Nanobody design against a DUF4926 domain-containing protein from Actinomycetota bacterium

Target sequence: MLTMDYRMVDVLNADQLEENDLIGIAESIVKIISITPTKEGFVLIHEDEYGEKDVLEIFDDEQFELFILE

Starting nanobody, numbered sequentially along the chain: QVQLVESGGGSVQAGGSLRLSCAASGVTGRLIYMGWFRQAPGKQREFVAAISISAGRTYYADSVKGRFTITRDNAKNTMYLQMDSLKPEDTAVYYCNAQVIDAGGVYSGYWGQGTQVTVSS

Structure prediction before any mutation:
Amino acid sequence: MLTMDYRMVDVLNADQLEENDLIGIAESIVKIISITPTKEGFVLIHEDEYGEKDVLEIFDDEQFELFILE
Amino acid sequence: QVQLVESGGGSVQAGGSLRLSCAASGVTGRLIYMGWFRQAPGKQREFVAAISISAGRTYYADSVKGRFTITRDNAKNTMYLQMDSLKPEDTAVYYCNAQVIDAGGVYSGYWGQGTQVTVSS
Repeated sequence: MLTMDYRMVDVLNADQLEENDLIGIAESIVKIISITPTKEGFVLIHEDEYGEKDVLEIFDDEQFELFILE
Repeated sequence: QVQLVESGGGSVQAGGSLRLSCAASGVTGRLIYMGWFRQAPGKQREFVAAISISAGRTYYADSVKGRFTITRDNAKNTMYLQMDSLKPEDTAVYYCNAQVIDAGGVYSGYWGQGTQVTVSS
């Protein structure tokens, strides 16, 4: 049985985010589903561990912790 | 079944260089990241470097920035770690890691068996 843990490996600027990145939002780690540019940043669609999707508008100057599974 | 095979480890004097390789096989899903971790005796395993498969963006631990370079051969699912200006503190077992999303959308991490790097003063 695999033990799944998250390890923070970097802090990314908004323009460094990629589809399928695991990032910290509030107190949760979510998977990025899509990234769409806007005038002032991006719109993210993200999915939590339960499969629930949500939308988040972010600015160019926002930073996010990047995680990988260990 | 996903398998990761490391090679290129060995012994070198401080200031020297080594190049590690990690070949991935048996991947039935989509590779998202490949990377390297290391573990010295008596220490916790620590992140070294990673590369995203889609965009090729690279990420490095502060302790190796400017000395190590991670690259990938897109044709072979093979990742490389060029380690320059090696220090005794880099002595560790280096593990290849791969992050895969399977056909069901499930995210999983896979590990190689490790390759020893020894840097002597």

All structures and binding effects here are computed predictions, not measurements.

Step 1. Binder Tyr59, in CDR2, rests against target Asp10, Leu12 and Leu66. What is the expected effect of Tyr59His relative to the starting design, our first reference? Prediction: likely much improved binding. His59 keeps all three neighbours and adds a hydrogen bond to Asp10, while binder Arg57 gains a salt bridge to target Asp21. The smaller ring probably places a polar nitrogen where the carboxylate can use it. This variant becomes the reference.

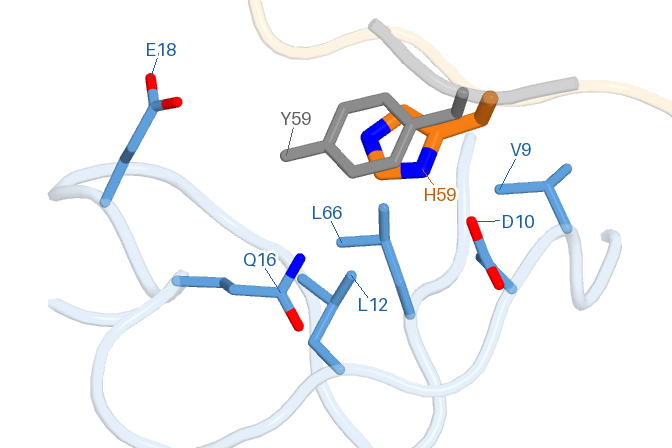
Tyr59His near target Asp10, Leu12 and Leu66, with the old side chain gray, the new one orange and target residues blue. Throughout, dashed lines are the polar contacts of just the one model drawn; the description keeps to bonds found in a majority of the models.

Step 2. Binder Tyr33, in CDR1, hydrogen-bonds to target Asp21. Binder Gln99, in CDR3, lies against target Leu69 and hydrogen-bonds to its backbone. After Tyr33Met + Gln99Asn, how well does the nanobody bind? Prediction: probably better than before. Met33 gives up the Asp21 bond and meets target Ile68, Asn99 keeps both Leu69 contacts, and binder Asn97 gains a bond to the Leu69 backbone. A closer fit along this strand may explain the gain, but neither mutation can be credited alone. Both are carried forward.

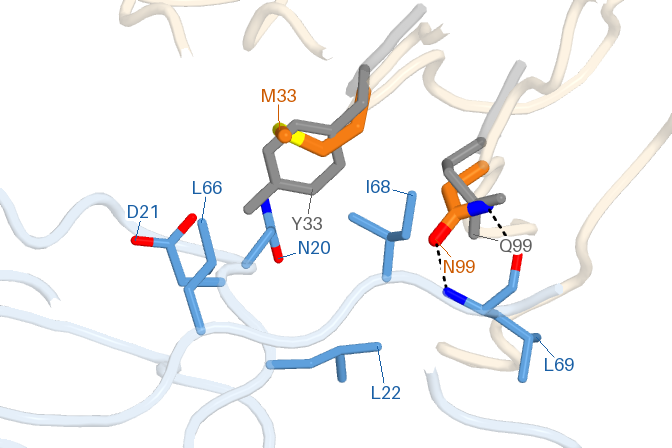
Tyr33Met + Gln99Asn with target Asp21, Ile68 and Leu69.

Step 3. Binder Arg57, in CDR2, forms salt bridges with target Glu18 and Asp21, hydrogen-bonds to the Gln16 backbone and touches Leu12. Does binding go down with Arg57Lys? Prediction: yes, it goes down. Lys57 retains the Glu18 bridge and the Gln16 bond but loses Asp21 and Leu12, and binder Ala55 now touches Glu18. A single amine apparently cannot span two carboxylates as arginine's broad guanidinium group does. Arg57 stays.

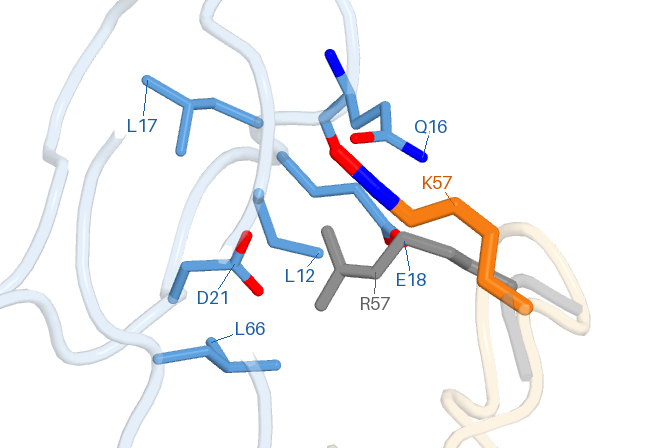
Arg57Lys with target Leu12, Gln16, Glu18 and Asp21.

Step 4. Binder Asn99 sits against target Leu69 and bonds to its backbone. Is Asn99Asp tolerated without loss of affinity? Prediction: no, much affinity is lost. The model finds no reliable binding arrangement, so new contacts cannot be read. Aspartate has nearly the same shape but lacks the amide's hydrogen-bond donor, and its charge is probably unwelcome on this acidic target. The reference is unchanged.

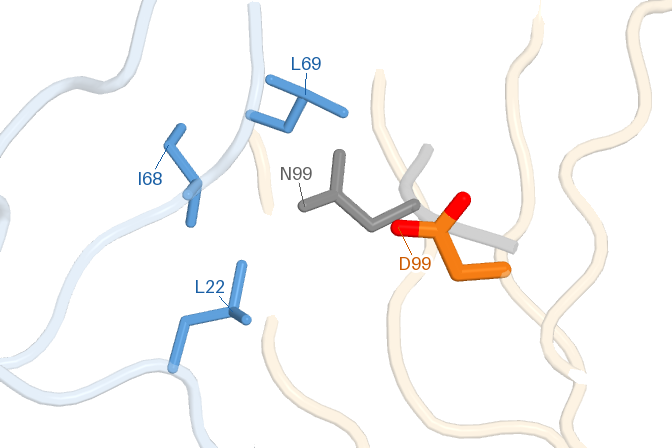
Asn99Asp near target Leu22, Ile68 and Leu69.

Step 5. Binder Arg57 links target Glu18 and Asp21 and also contacts Leu12 and Gln16. What is the net effect of Arg57His? Prediction: a net loss in binding. His57 touches Gln16 and hydrogen-bonds to Glu18, as does the backbone of binder Ala55, but both salt bridges are gone. Histidine is shorter and mostly uncharged, which likely makes it a weaker partner for this acidic patch. The mutation is dropped.

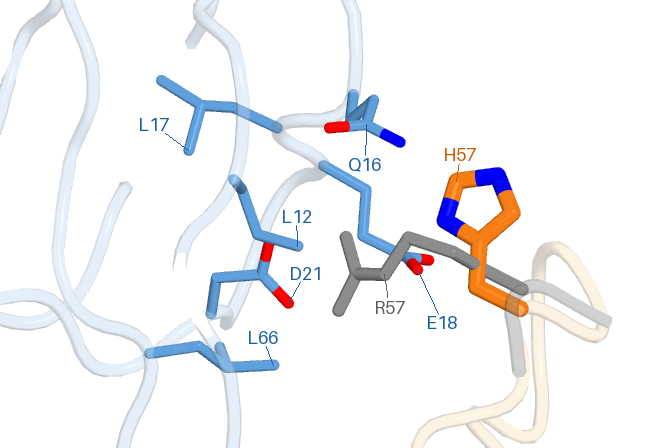
Arg57His with target Gln16, Glu18 and Asp21.

Step 6. Binder Met33 leans on target Ile68. How is Met33Ser expected to compare with the reference? Prediction: binding is likely to be severely impaired. The variant has no dependable placement on the target. Small, polar serine presumably leaves a gap where methionine covers a hydrophobic side chain. Met33 is retained.

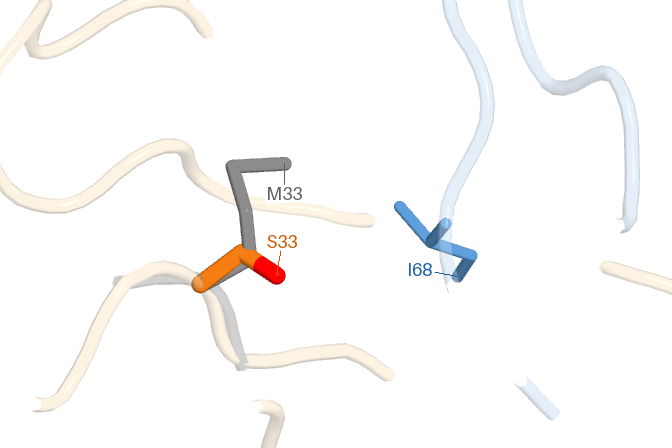
Met33Ser beside target Ile68, with the variant laid onto the earlier design's pose.

Step 7. Binder Arg30, in CDR1, only grazes target Asn20, while binder Asn99 bonds to the backbone of target Leu69. How well does the nanobody bind after Arg30Thr + Asn99Val? Prediction: probably far less well than before. The modelled complex is too uncertain to interpret. Valine's side chain cannot hydrogen-bond, a plausible cause, but the pair also removes a positive charge, and the two effects cannot be separated. Neither mutation is kept.

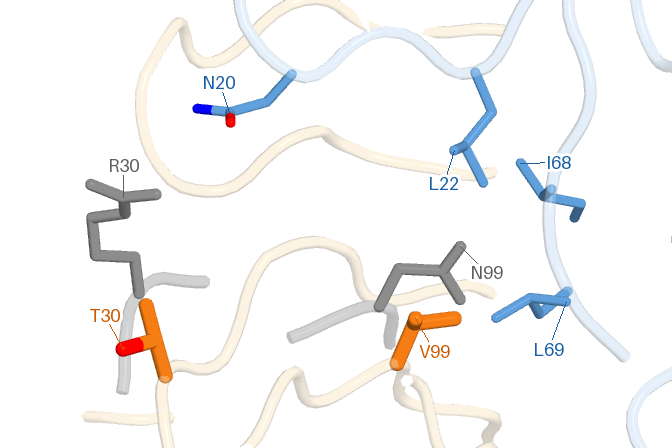
Arg30Thr + Asn99Val near target Asn20, Ile68 and Leu69.

Step 8. Binder His59 hydrogen-bonds to target Asp10 and nestles against Leu12 and Leu66. Does His59Tyr, which restores the starting residue, lower binding? Prediction: yes, it falls sharply. No trustworthy binding geometry emerges. This agrees with step 1 and suggests that histidine's fit with Asp10 still matters with Met33 and Asn99 present. His59 stays.

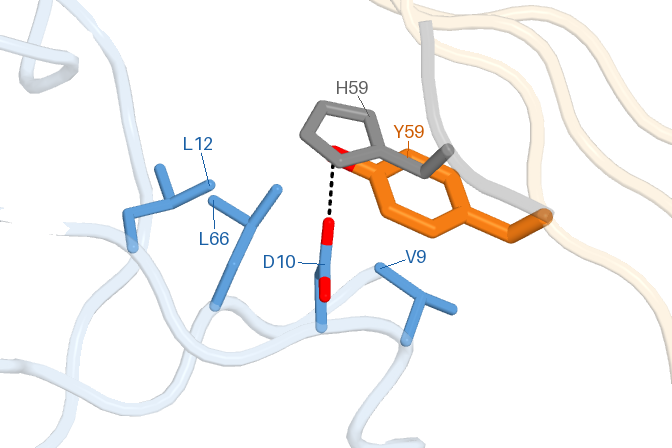
His59Tyr with target Val9, Asp10, Leu12 and Leu66.

Step 9. Binder Ser54, in CDR2, makes only glancing contact with target Glu18. Is affinity preserved with Ser54Glu? Prediction: yes, it is about unchanged. Glu54 has no persistent contact with the target. It can probably turn toward solvent, sparing it repulsion from Glu18. With no clear gain, the reference stands.

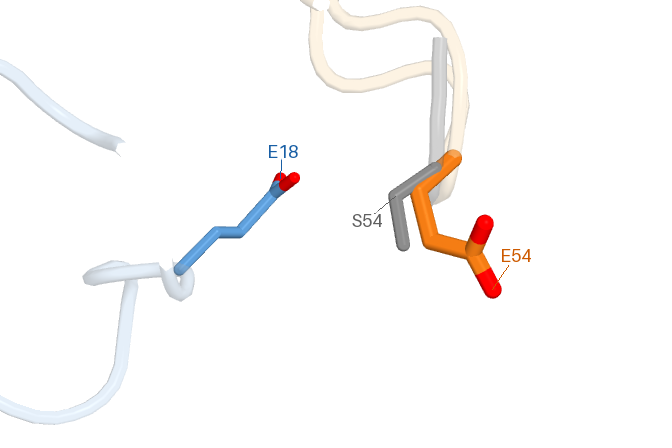
Ser54Glu near target Glu18.

Step 10. Binder Gly105, in CDR3, just brushes target Lys31. What net change in binding follows Gly105Leu? Prediction: a large net loss. The model cannot settle on a bound position, and so faint an original contact does not explain why. The loop may need glycine's backbone freedom, or there may be no room for a side chain. Gly105 remains.

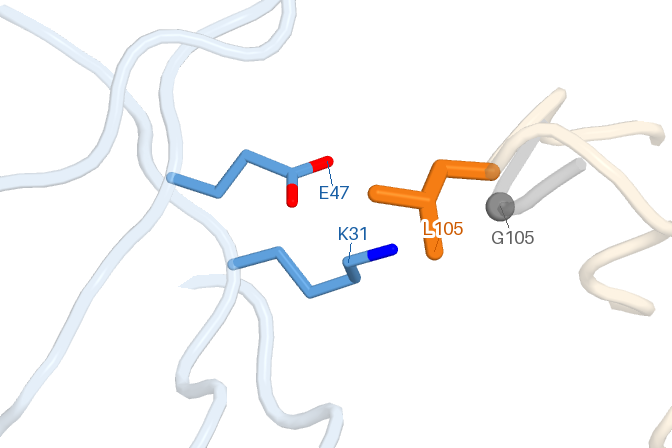
Gly105Leu near target Lys31 and Glu47, with the variant laid onto the earlier design's pose.

Step 11. Binder Tyr107, in CDR3, lies against target Leu22, Lys31 and Leu69 and hydrogen-bonds to the Asn20 backbone. What outcome is expected for Tyr107Asn relative to the reference? Prediction: likely much impaired binding. No convincing complex is obtained. Asparagine can form hydrogen bonds, but it probably lacks both the reach to Asn20 and the broad surface that covers the leucines. Tyr107 is kept.

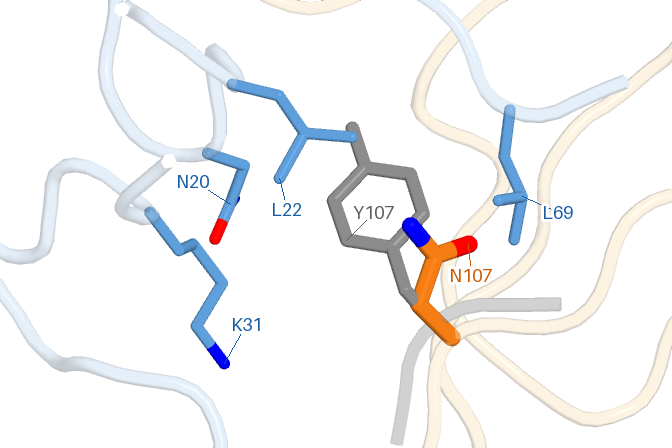
Tyr107Asn with target Asn20, Leu22, Lys31 and Leu69, the variant laid onto the earlier design's pose.

Step 12. Binder Arg57 pairs with the carboxylates of target Glu18 and Asp21. After Arg57Trp, how well does the design bind? Prediction: probably much worse than before. Its placement on the target becomes uncertain. Tryptophan removes the charge and adds rigid bulk, which may be why it fares worse than lysine or histidine. The reference keeps arginine.

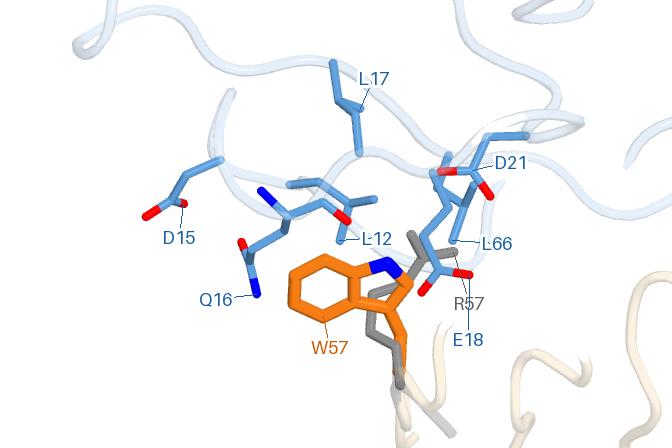
Arg57Trp near target Leu12, Gln16, Glu18 and Asp21, with the variant laid onto the earlier design's pose.

Step 13. Binder Gly105 skims target Lys31, and binder Tyr107 contacts target Asn20, Leu22, Lys31 and Leu69. Does binding drop with Gly105Tyr + Tyr107Met? Prediction: yes, it drops steeply. The model offers no credible arrangement of the two proteins. Steps 10 and 11 suggest that both positions are sensitive, so added bulk at 105, loss of the ring and hydroxyl at 107, or both could be responsible. The pair is discarded.

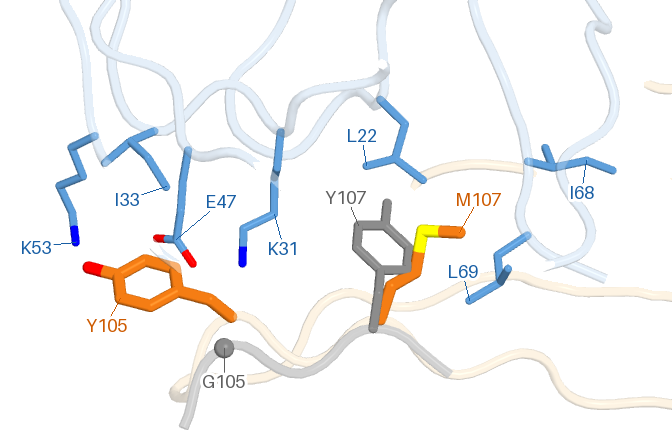
Gly105Tyr + Tyr107Met near target Leu22, Lys31, Glu47 and Leu69.

Step 14. Binder Asn97, at the base of CDR3, hydrogen-bonds to the backbone of target Leu69. Is Asn97Leu tolerated without loss of affinity? Prediction: yes, and affinity even improves. Leu97 trades that bond for contact with target Ile68 and Glu70, while binder Met33 and Phe47 lose touch with Ile68. Covering Ile68 with leucine seems to be worth more than the contacts surrendered. This variant is the new reference.

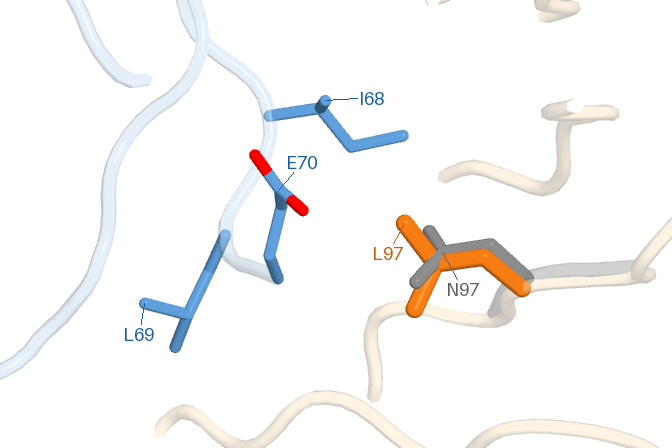
Asn97Leu with target Ile68, Leu69 and Glu70.

Step 15. Binder Ser54 sits at the fringe of the interface, scarcely meeting target Glu18. What is the net effect of Ser54Lys? Prediction: essentially no net effect on binding. Lys54 also only grazes Glu18 and forms no salt bridge. Since neither charge makes a clear difference here, the position is probably too exposed to contribute. Ser54 stays.

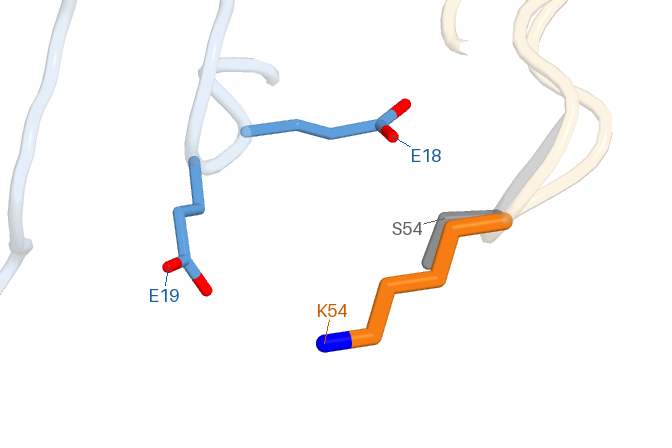
Ser54Lys near target Glu18 and Glu19.

Step 16. Binder Ser108, in CDR3, has marginal contact with target Leu69. How should Ser108Met bind relative to the reference? Prediction: likely about the same. Met108 touches Leu69 just as lightly, so its extra hydrophobic surface apparently finds little to cover. The mutation is not adopted.

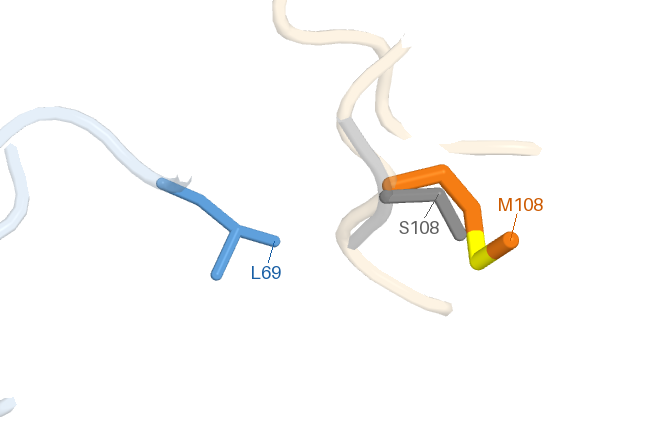
Ser108Met beside target Leu69.

Step 17. Binder Asn99 still touches target Leu69 and bonds to its backbone. How well does the nanobody bind after Asn99Gln, a return to the starting residue? Prediction: probably far less well. Gln99 keeps the bond and adds contact with target Ile68. Binder Gly105 gains a backbone bond to target Lys31, and binder Tyr107 shifts against target Asn20. However, three binder residues each lose a target partner: Leu97 loses Glu70, Ile101 loses Asn20 and Tyr107 loses Leu69. The extra methylene appears to push CDR3 into a poorer fit, at least with Leu97 present. Asn99 is retained.

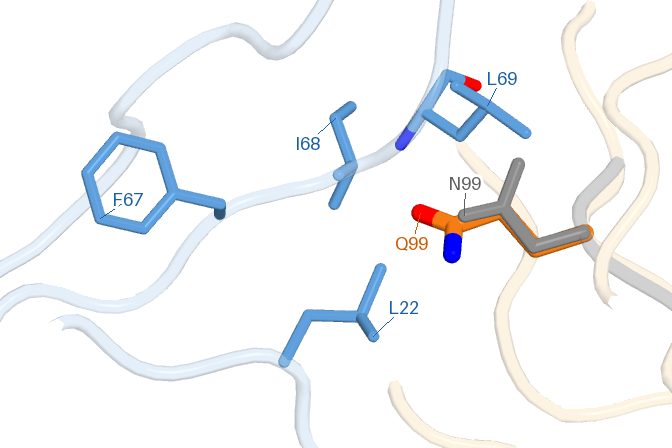
Asn99Gln with target Leu22, Ile68 and Leu69.

The best design overall is the step 14 reference, carrying Tyr33Met + Tyr59His + Asn97Leu + Gln99Asn. It is predicted to bind far better than the starting nanobody, with a confidently modelled interface.

Final sequence: QVQLVESGGGSVQAGGSLRLSCAASGVTGRLIMMGWFRQAPGKQREFVAAISISAGRTHYADSVKGRFTITRDNAKNTMYLQMDSLKPEDTAVYYCLANVIDAGGVYSGYWGQGTQVTVSS

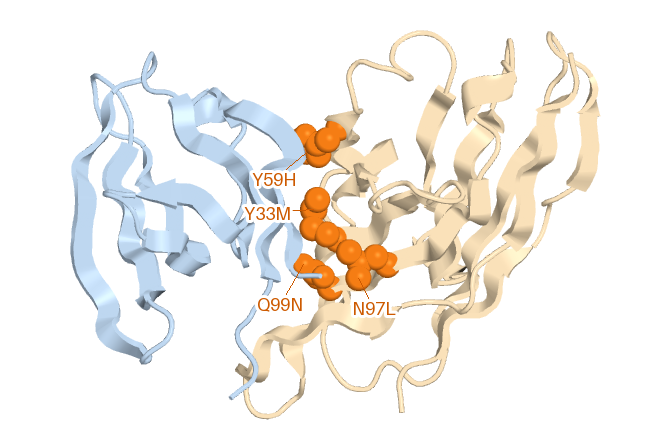
The final complex, with the target pale blue, the binder pale orange and the side chains that differ from the start as orange spheres.

What does this target want from a binder? In CDR2, the predictions favor histidine at 59, bonding to target Asp10 beside Leu12 and Leu66, and arginine at 57, bridging target Glu18 and Asp21. In CDR3, they favor hydrophobic leucine at 97 against target Ile68, a short neutral amide at 99 for the Leu69 backbone, and tyrosine at 107 to cover Leu22 and Leu69 while reaching Asn20. Binder framework residues Phe37, Arg45, Phe47 and Trp111 complete the modelled interface around target Arg7, Val9, Ile68 and Glu70, though none is varied here.

The predictions argue against lysine, histidine or tryptophan at binder position 57, tyrosine at 59, a charged or longer replacement for Asn99, bulk at Gly105 and loss of the Tyr107 ring. Methionine is favored over serine at 33, although that comparison precedes Leu97, after which Met33 no longer touches Ile68. Binder positions 54 and 108 accept the mutations tried but offer no clear predicted gain.